# Designing a minibinder for ThiS

The target is the thiamine biosynthesis protein ThiS from Methanobacterium.

Target sequence: MHIIITDGMGNNTKKEIAGDELTGKEVMHKLGISLFEGTIIKNGEIVRESEILSSRDEIKILKMIHGG

Starting binder sequence: SREAKRQHLALHLKLQRTVRRLDAEDDKEHAKGYQQADQATDKLIKLVESGKAPAADIRKAADELKAAVRKLPGDPDEFARVLNGFVNNYVNAQ

Modelled complex:
Amino acid sequence: MHIIITDGMGNNTKKEIAGDELTGKEVMHKLGISLFEGTIIKNGEIVRESEILSSRDEIKILKMIHGG
Amino acid sequence: SREAKRQHLALHLKLQRTVRRLDAEDDKEHAKGYQQADQATDKLIKLVESGKAPAADIRKAADELKAAVRKLPGDPDEFARVLNGFVNNYVNAQ
């Protein structure tokens, strides 16, 4: 499953995680990202942690840097 | 930049409000708590977006939001940790 982690400012990181279908919570756990640090965007829409994410979806995690 | 940090805090609050509203749709047991968290979030957003609220006012509104979130399911300590990061990042840039 391919995940794009973005800061919303053009800085993107691609991640690969094992699994064909995972909940948003499972994806965030595998990435080590708090559900309060990152926002899950499935096919352009914000979704909650229980949403099923598949390898066929466009999956972005919006994570802004809050420390200097 | 200080302006970028202000915008990041405001965006964080708006994104969290959106996710919380999705959670609220399926959790009538906590409806009052979600409403209180929404109100506290809206208050904090207004202070942040003004660009000129004192740090003390921002921290007080953030404390109110953290208190409201403690009444909801989930991980209120982690919510508070992340929110404090965004708040400190902005207010300490002043």
């Amino acid at each position: 499953m391919h995940i794009i982690i973005t800061d919303g400012m053009g800085n993107n990181t691609k991640k690969e995680i094992a699994g064909d279908e995972l909940t948003g919570k499972e994806v965030m756990h595998k990435l080590g990202i708090s559900l309060f640090e990152g926002t899950i965007i499935k096919n352009g829409e914000i979704v909650r942690e229980s949403e099923i994410l598949s390898s066929r979806d466009e999956i972005k995690i919006l994570k802004m840097i809050h420390g200097g | 930049s200080r302006e970028a940090k202000r915008q990041h805090l405001a965006l964080h609050l708006k994104l969290q409000r959106t996710v919380r509203r999705l959670d609220a749709e399926d959790d009538k047991e906590h409806a009052k708590g979600y409403q209180q968290a929404d109100q506290a979030t809206d208050k904090l957003i207004k202070l942040v977006e003004s660009g000129k609220a004192p740090a003390a006012d921002i921290r007080k509104a953030a404390d109110e939001l953290k208190a409201a979130v403690r009444k909801l399911p989930g991980d209120p300590d982690e919510f508070a940790r992340v929110l404090n990061g965004f708040v400190n990042n902005y207010v300490n840039a002043q």

All structures and outcomes here come from computed predictions of the interface, and no affinity has been measured.

## The face of helix 1

What happens with tyrosine in place of Leu22, in the binder's helix 1?

Result: The mutation is predicted to weaken binding, so the starting design remains the template. Leu22 rests against the target's Val47, whereas the tyrosine design yields no reliable model of the complex. The larger, hydroxyl-bearing ring may fit poorly here, but there are no dependable contacts to confirm this.

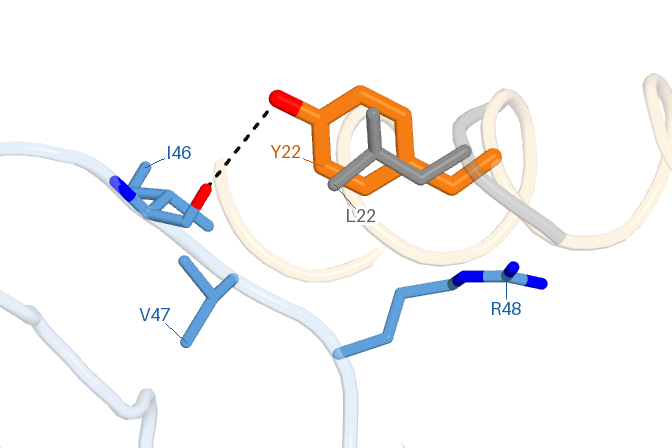
Tyrosine (orange) in place of Leu22 (gray), with the target's Ile46, Val47 and Arg48 in blue. Only one of the repeated predictions is pictured each time, with dashes for its possible hydrogen bonds; the text follows the consensus of the predictions, so the two can differ.

How does the binder fare with tryptophan in place of His12, also in helix 1?

Result: This design is predicted to bind better and becomes the template. His12 only grazes the target's Phe36 and Met64. Tryptophan hydrogen-bonds to the Phe36 backbone and packs against Met64, so its indole probably helps by offering both a donor and a broad nonpolar face. Nearby, the binder's Leu15 and Gln16 lose their packing against target residues Leu62 and Phe36, respectively.

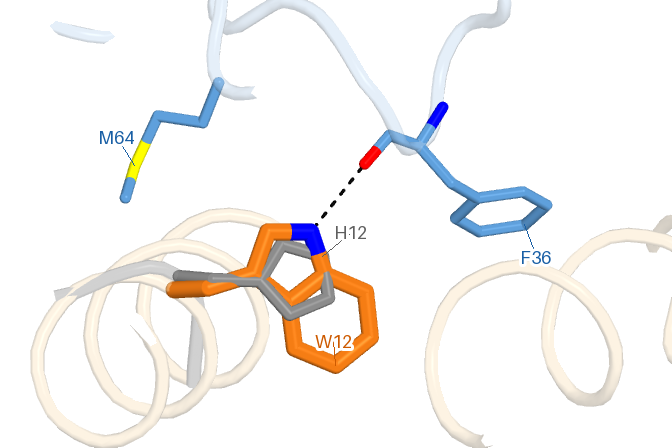
Tryptophan in place of His12, with the target's Phe36 and Met64.

## Helices 1 and 4 around the target's Met64 and His66

What comes of asparagine in place of His8 in helix 1, with aspartate in place of Glu78 and tryptophan in place of Phe86 in helix 4?

Result: Together they are predicted to strengthen binding, and all three enter the template. The contacts hardly change. Position 8 still skims the target's Met64, position 78 still hydrogen-bonds to Ser34 and lies against Phe36, and position 86 still covers Met64, Ile65 and His66. The larger ring may cover that stretch more fully, but this design cannot apportion the credit.

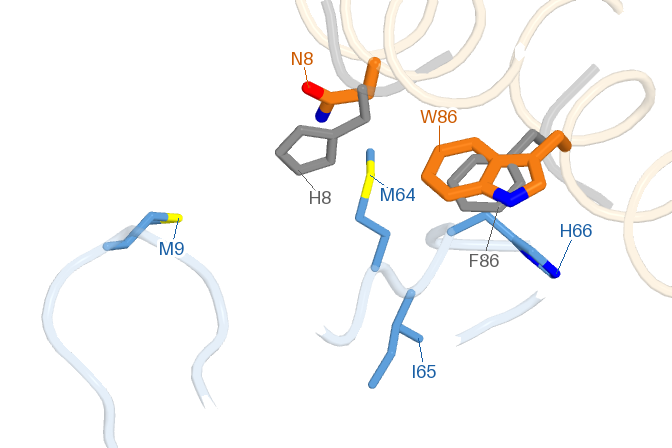
Tryptophan in place of Phe86 and asparagine in place of His8, with the target's Met64, Ile65 and His66.

What about lysine in place of the binder's Trp12?

Result: Predicted binding is far weaker, and the template keeps tryptophan. Lysine still reaches the target's Met64, but trades the hydrogen bond to the Phe36 backbone for one to His66. The binder's Trp86 also loses its packing on Met64 and Ile65. A flexible, charged chain seems a poor substitute for a rigid ring that may support its neighbours.

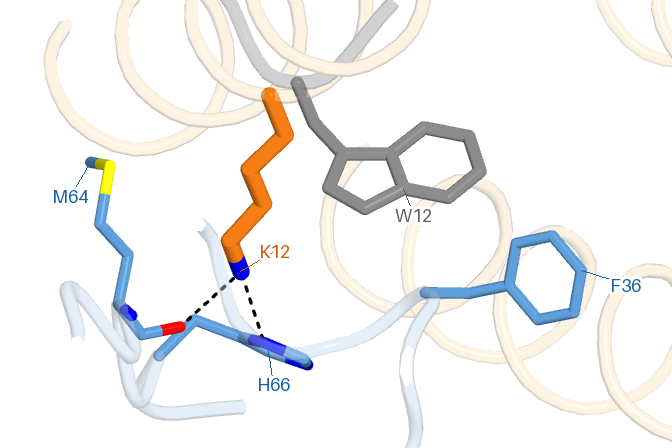
Lysine in place of Trp12, with the target's Phe36, Met64 and His66.

How does a design do with glutamine in place of Leu15 in helix 1, plus serine in place of Gly85 and tyrosine in place of Trp86 in helix 4?

Result: It is predicted to bind much worse and is set aside. Gln15 hydrogen-bonds to the target's Thr39 and Ser85 to His66, where the old residues made only glancing contact. Tyr86, however, keeps His66 while losing Met64 and Ile65. The new hydrogen bonds may not repay the lost nonpolar packing, though no single mutation can be blamed.

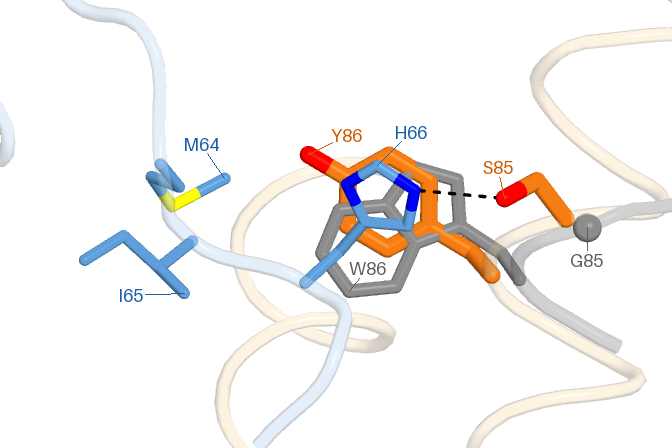
Tyrosine in place of Trp86 and serine in place of Gly85, with the target's Met64, Ile65 and His66.

What does glutamate in place of the binder's Gly85 do on its own?

Result: A large strengthening of binding is predicted, and this design becomes the template. Glycine just brushes the target's His66, while glutamate sits near Glu37, a like charge, which does not explain the gain. Elsewhere, the binder's Lys5 gains packing on the target's Gly67, Asn8 settles against Met64, and Asp23 forms a salt bridge with Arg48. Replacing flexible glycine may steady helix 4 and improve the overall fit.

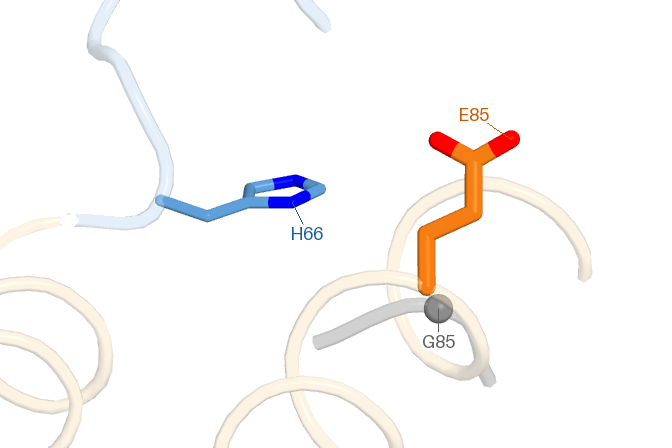
Glutamate in place of Gly85, with the target's His66.

What follows from phenylalanine in place of Gln16 in helix 1, with threonine in place of Val82 and glutamine in place of Glu85 in helix 4?

Result: The combination is predicted to be harmful, so the template stands. Phe16 gains packing on the target's Phe36, and Gln85 removes the like charge near Glu37. But Thr82 keeps only Phe36, where valine also touched Glu37, and the binder's Arg81 loses its salt bridge to Glu37. The binder's Arg20 pairs with the target's Glu49, though Asp23 comes close to that same acid. The loosened hold on Glu37 may outweigh the gains.

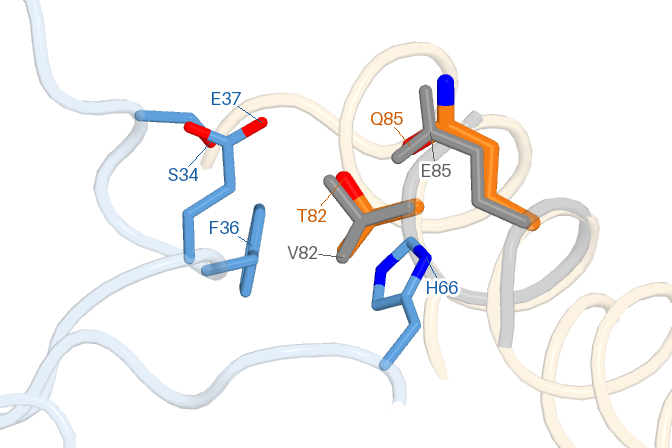
Threonine in place of Val82 and glutamine in place of Glu85, with the target's Ser34, Phe36, Glu37 and His66.

What if the binder carries lysine in place of Asn8, glutamine in place of Trp12 and phenylalanine in place of Trp86?

Result: Binding is predicted to weaken sharply, and none of these is kept. Lys8 swaps packing on the target's Met64 for a hydrogen bond to the Ile65 backbone. Gln12 preserves the bond to the Phe36 backbone and touches Met64, while Phe86 retains His66 but gives up Met64 and Ile65. Losing both indoles plausibly costs too much packing, although the mutations are not separated.

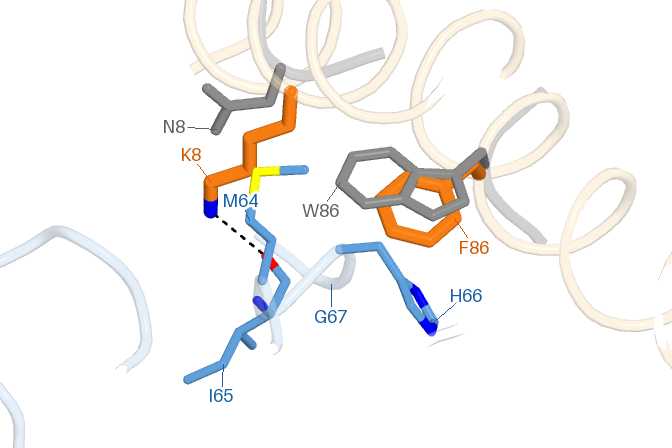
Lysine in place of Asn8 and phenylalanine in place of Trp86, with the target's Met64, Ile65, His66 and Gly67.

## The rim and centre of the interface

Does it matter if helix 4 has glutamate in place of Asp78?

Result: This reversal is predicted to weaken binding, so aspartate stays. Both acids hydrogen-bond to the target's Ser34 and lie against Phe36, but the longer glutamate also brings its charge close to Glu37. Aspartate probably makes the same bond with less repulsion.

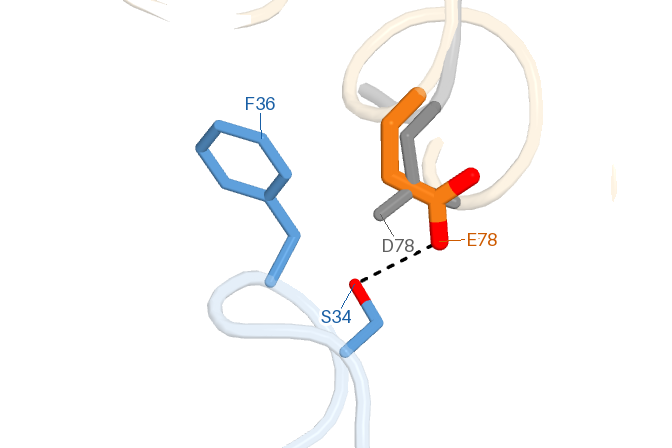
Glutamate in place of Asp78, with the target's Ser34 and Phe36.

What is the effect of threonine in place of Leu15 in helix 1?

Result: The mutation is predicted to be very harmful and is dropped. In this template leucine packs against the target's Met64. Threonine contacts Thr39 instead, and the binder's Asn8 loses Met64 too. Taken with the earlier glutamine design, this suggests that the site prefers a fully nonpolar side chain with leucine's reach.

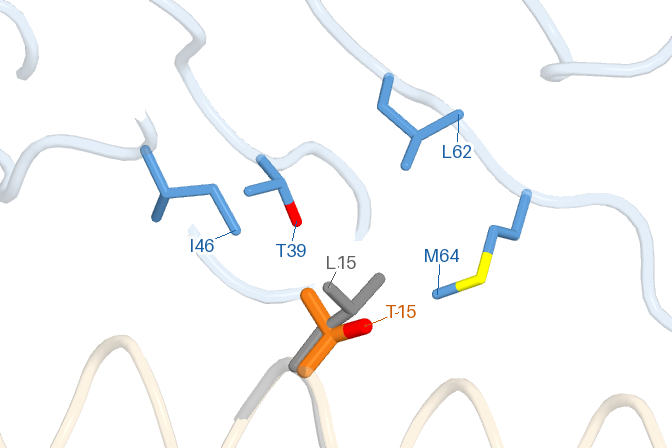
Threonine in place of Leu15, with the target's Thr39, Ile46, Leu62 and Met64.

And methionine in place of Lys5, near the start of helix 1?

Result: This design is predicted to bind far worse, leaving the template unchanged. Lysine lies against the target's Gly67 and Gly68, which methionine scarcely reaches. The binder's Asn8 slips off Met64, although Glu85 gains a hydrogen bond to His66. Lysine's positive charge may suit the exposed end of the target chain, but no salt bridge is modelled there.

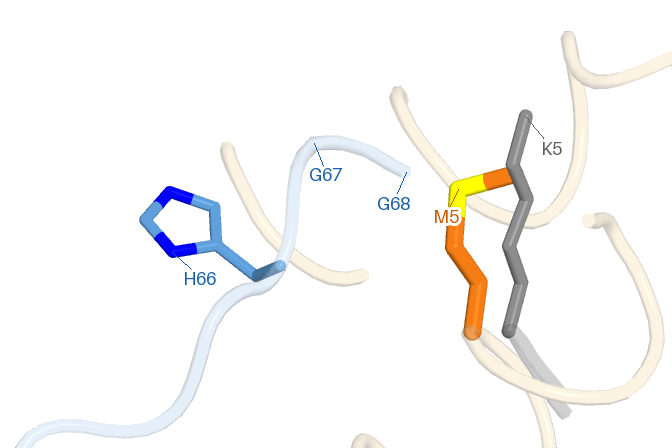
Methionine in place of Lys5, with the target's His66, Gly67 and Gly68.

What happens with glutamate in place of Ala4 and isoleucine in place of Leu11 in helix 1, plus isoleucine in place of Glu85 in helix 4?

Result: The set is predicted to be harmless but no better, and it is not adopted. Position 4 stays at the fringe of the target's tail, and position 11 still meets Met64. Ile85 packs against His66 and removes the like charge near Glu37. Unless the effects cancel, position 85 does not need an acid, which fits the idea that replacing glycine is what matters.

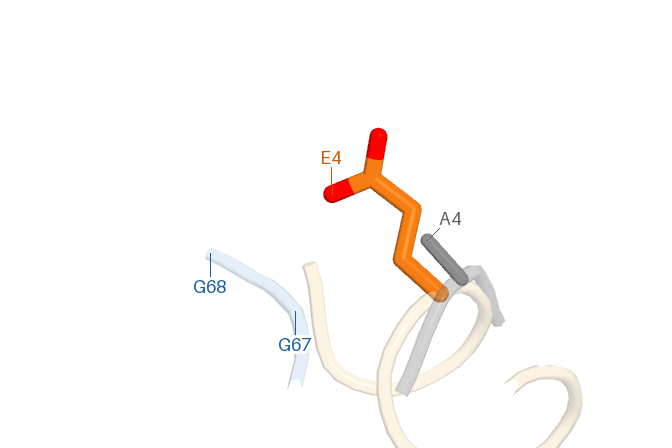
Glutamate in place of Ala4, with the target's Gly67 and Gly68.

## Side-chain shape at the target's Phe36 and Met64

How does helix 4 respond to methionine in place of Phe79?

Result: Predicted binding is about the same, and the template retains phenylalanine. Both side chains pack against the target's Phe36, so an aromatic ring appears dispensable. The binder's Asp23 loses its salt bridge to Arg48 without an evident net cost.

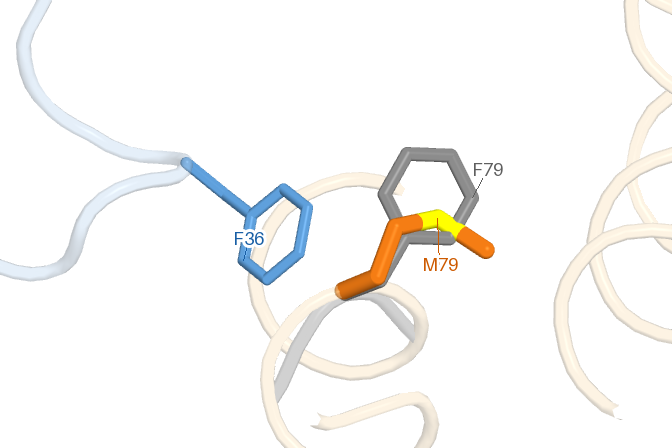
Methionine in place of Phe79, with the target's Phe36.

What about isoleucine in place of the same Phe79?

Result: This mutation is predicted to weaken binding greatly and is discarded. Isoleucine also touches the target's Phe36, so the contacts do not explain the loss. Shape may, since isoleucine is shorter and branches next to the backbone, unlike phenylalanine and methionine.

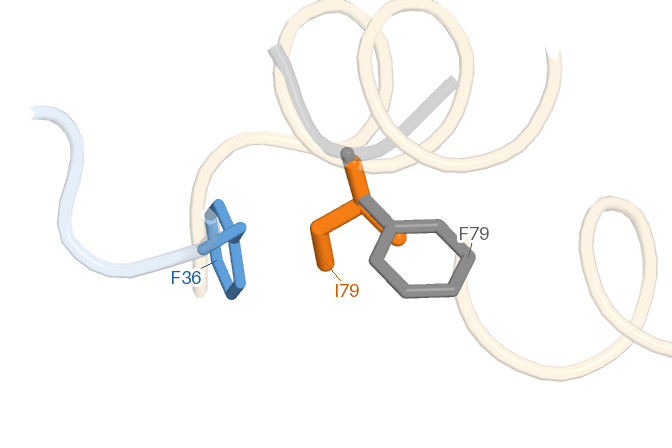
Isoleucine in place of Phe79, with the target's Phe36.

How does the binder fare with valine in place of Asn8 and tryptophan in place of Val19 in helix 1, along with tryptophan in place of Val82 in helix 4?

Result: Much worse binding is predicted, and the template stands. In the template, Asn8 meets the target's Met64, Val19 grazes Ile46, and Val82 fits against Phe36 and Glu37. The new design has no trustworthy bound arrangement. Crowding by the tryptophans is plausible, but the cause remains uncertain.

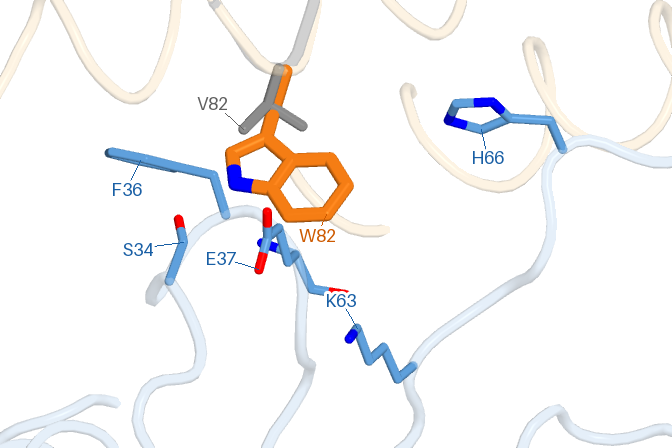
Tryptophan in place of Val82, laid onto the template's pose, with the target's Phe36, Glu37 and His66.

What does isoleucine in place of the binder's Leu11 do by itself?

Result: It is predicted to leave binding essentially unchanged, so leucine stays. Either residue packs against the target's Met64. This position seems to tolerate the branching that position 79 does not.

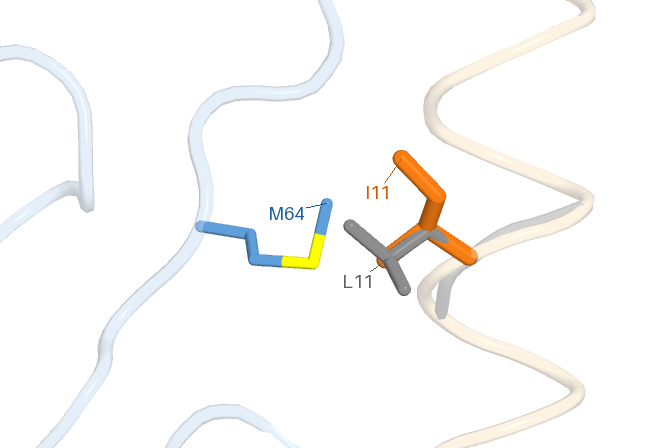
Isoleucine in place of Leu11, with the target's Met64.

## What ThiS wants from a binder

The best design carries Asn8, Trp12, Asp78, Glu85 and Trp86. It is predicted to bind far better than the starting design, with a confidently modelled interface.

Final binder sequence: SREAKRQNLALWLKLQRTVRRLDAEDDKEHAKGYQQADQATDKLIKLVESGKAPAADIRKAADELKAAVRKLPGDPDDFARVLNEWVNNYVNAQ

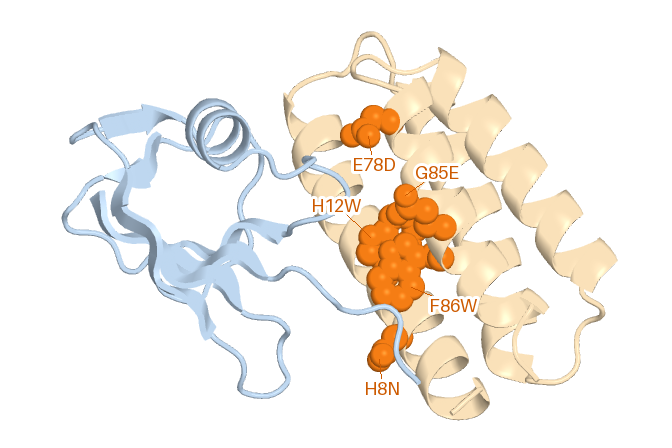
The whole final complex, with the target in pale blue, the binder in pale orange and the side chains that differ from the start as orange spheres.

The predictions favor nonpolar cover for the target's Met64 and Phe36. Around Met64, that means leucine at binder position 15, leucine or isoleucine at 11, and tryptophan at 86, though position 86 is only ever changed alongside others. Near Phe36, they favor tryptophan at 12 bonding to the target backbone, phenylalanine or methionine at 79, and probably a compact valine at 82.

At the edges, they favor binder Lys5 against the target's terminal glycines, Leu22 against Val47, and the short Asp78 bonding to Ser34. Position 85 does better with glutamate than glycine, and may accept isoleucine. The best model also pairs binder Arg81 with the target's Glu37, and Asp23 and Asp26 with Arg48.

The predictions argue against methionine at binder position 5, lysine at 12, polar residues at 15, tyrosine at 22, the longer acid at 78 and isoleucine at 79. Designs that gain hydrogen bonds while giving up packing around the target's Met64 are repeatedly predicted to bind worse.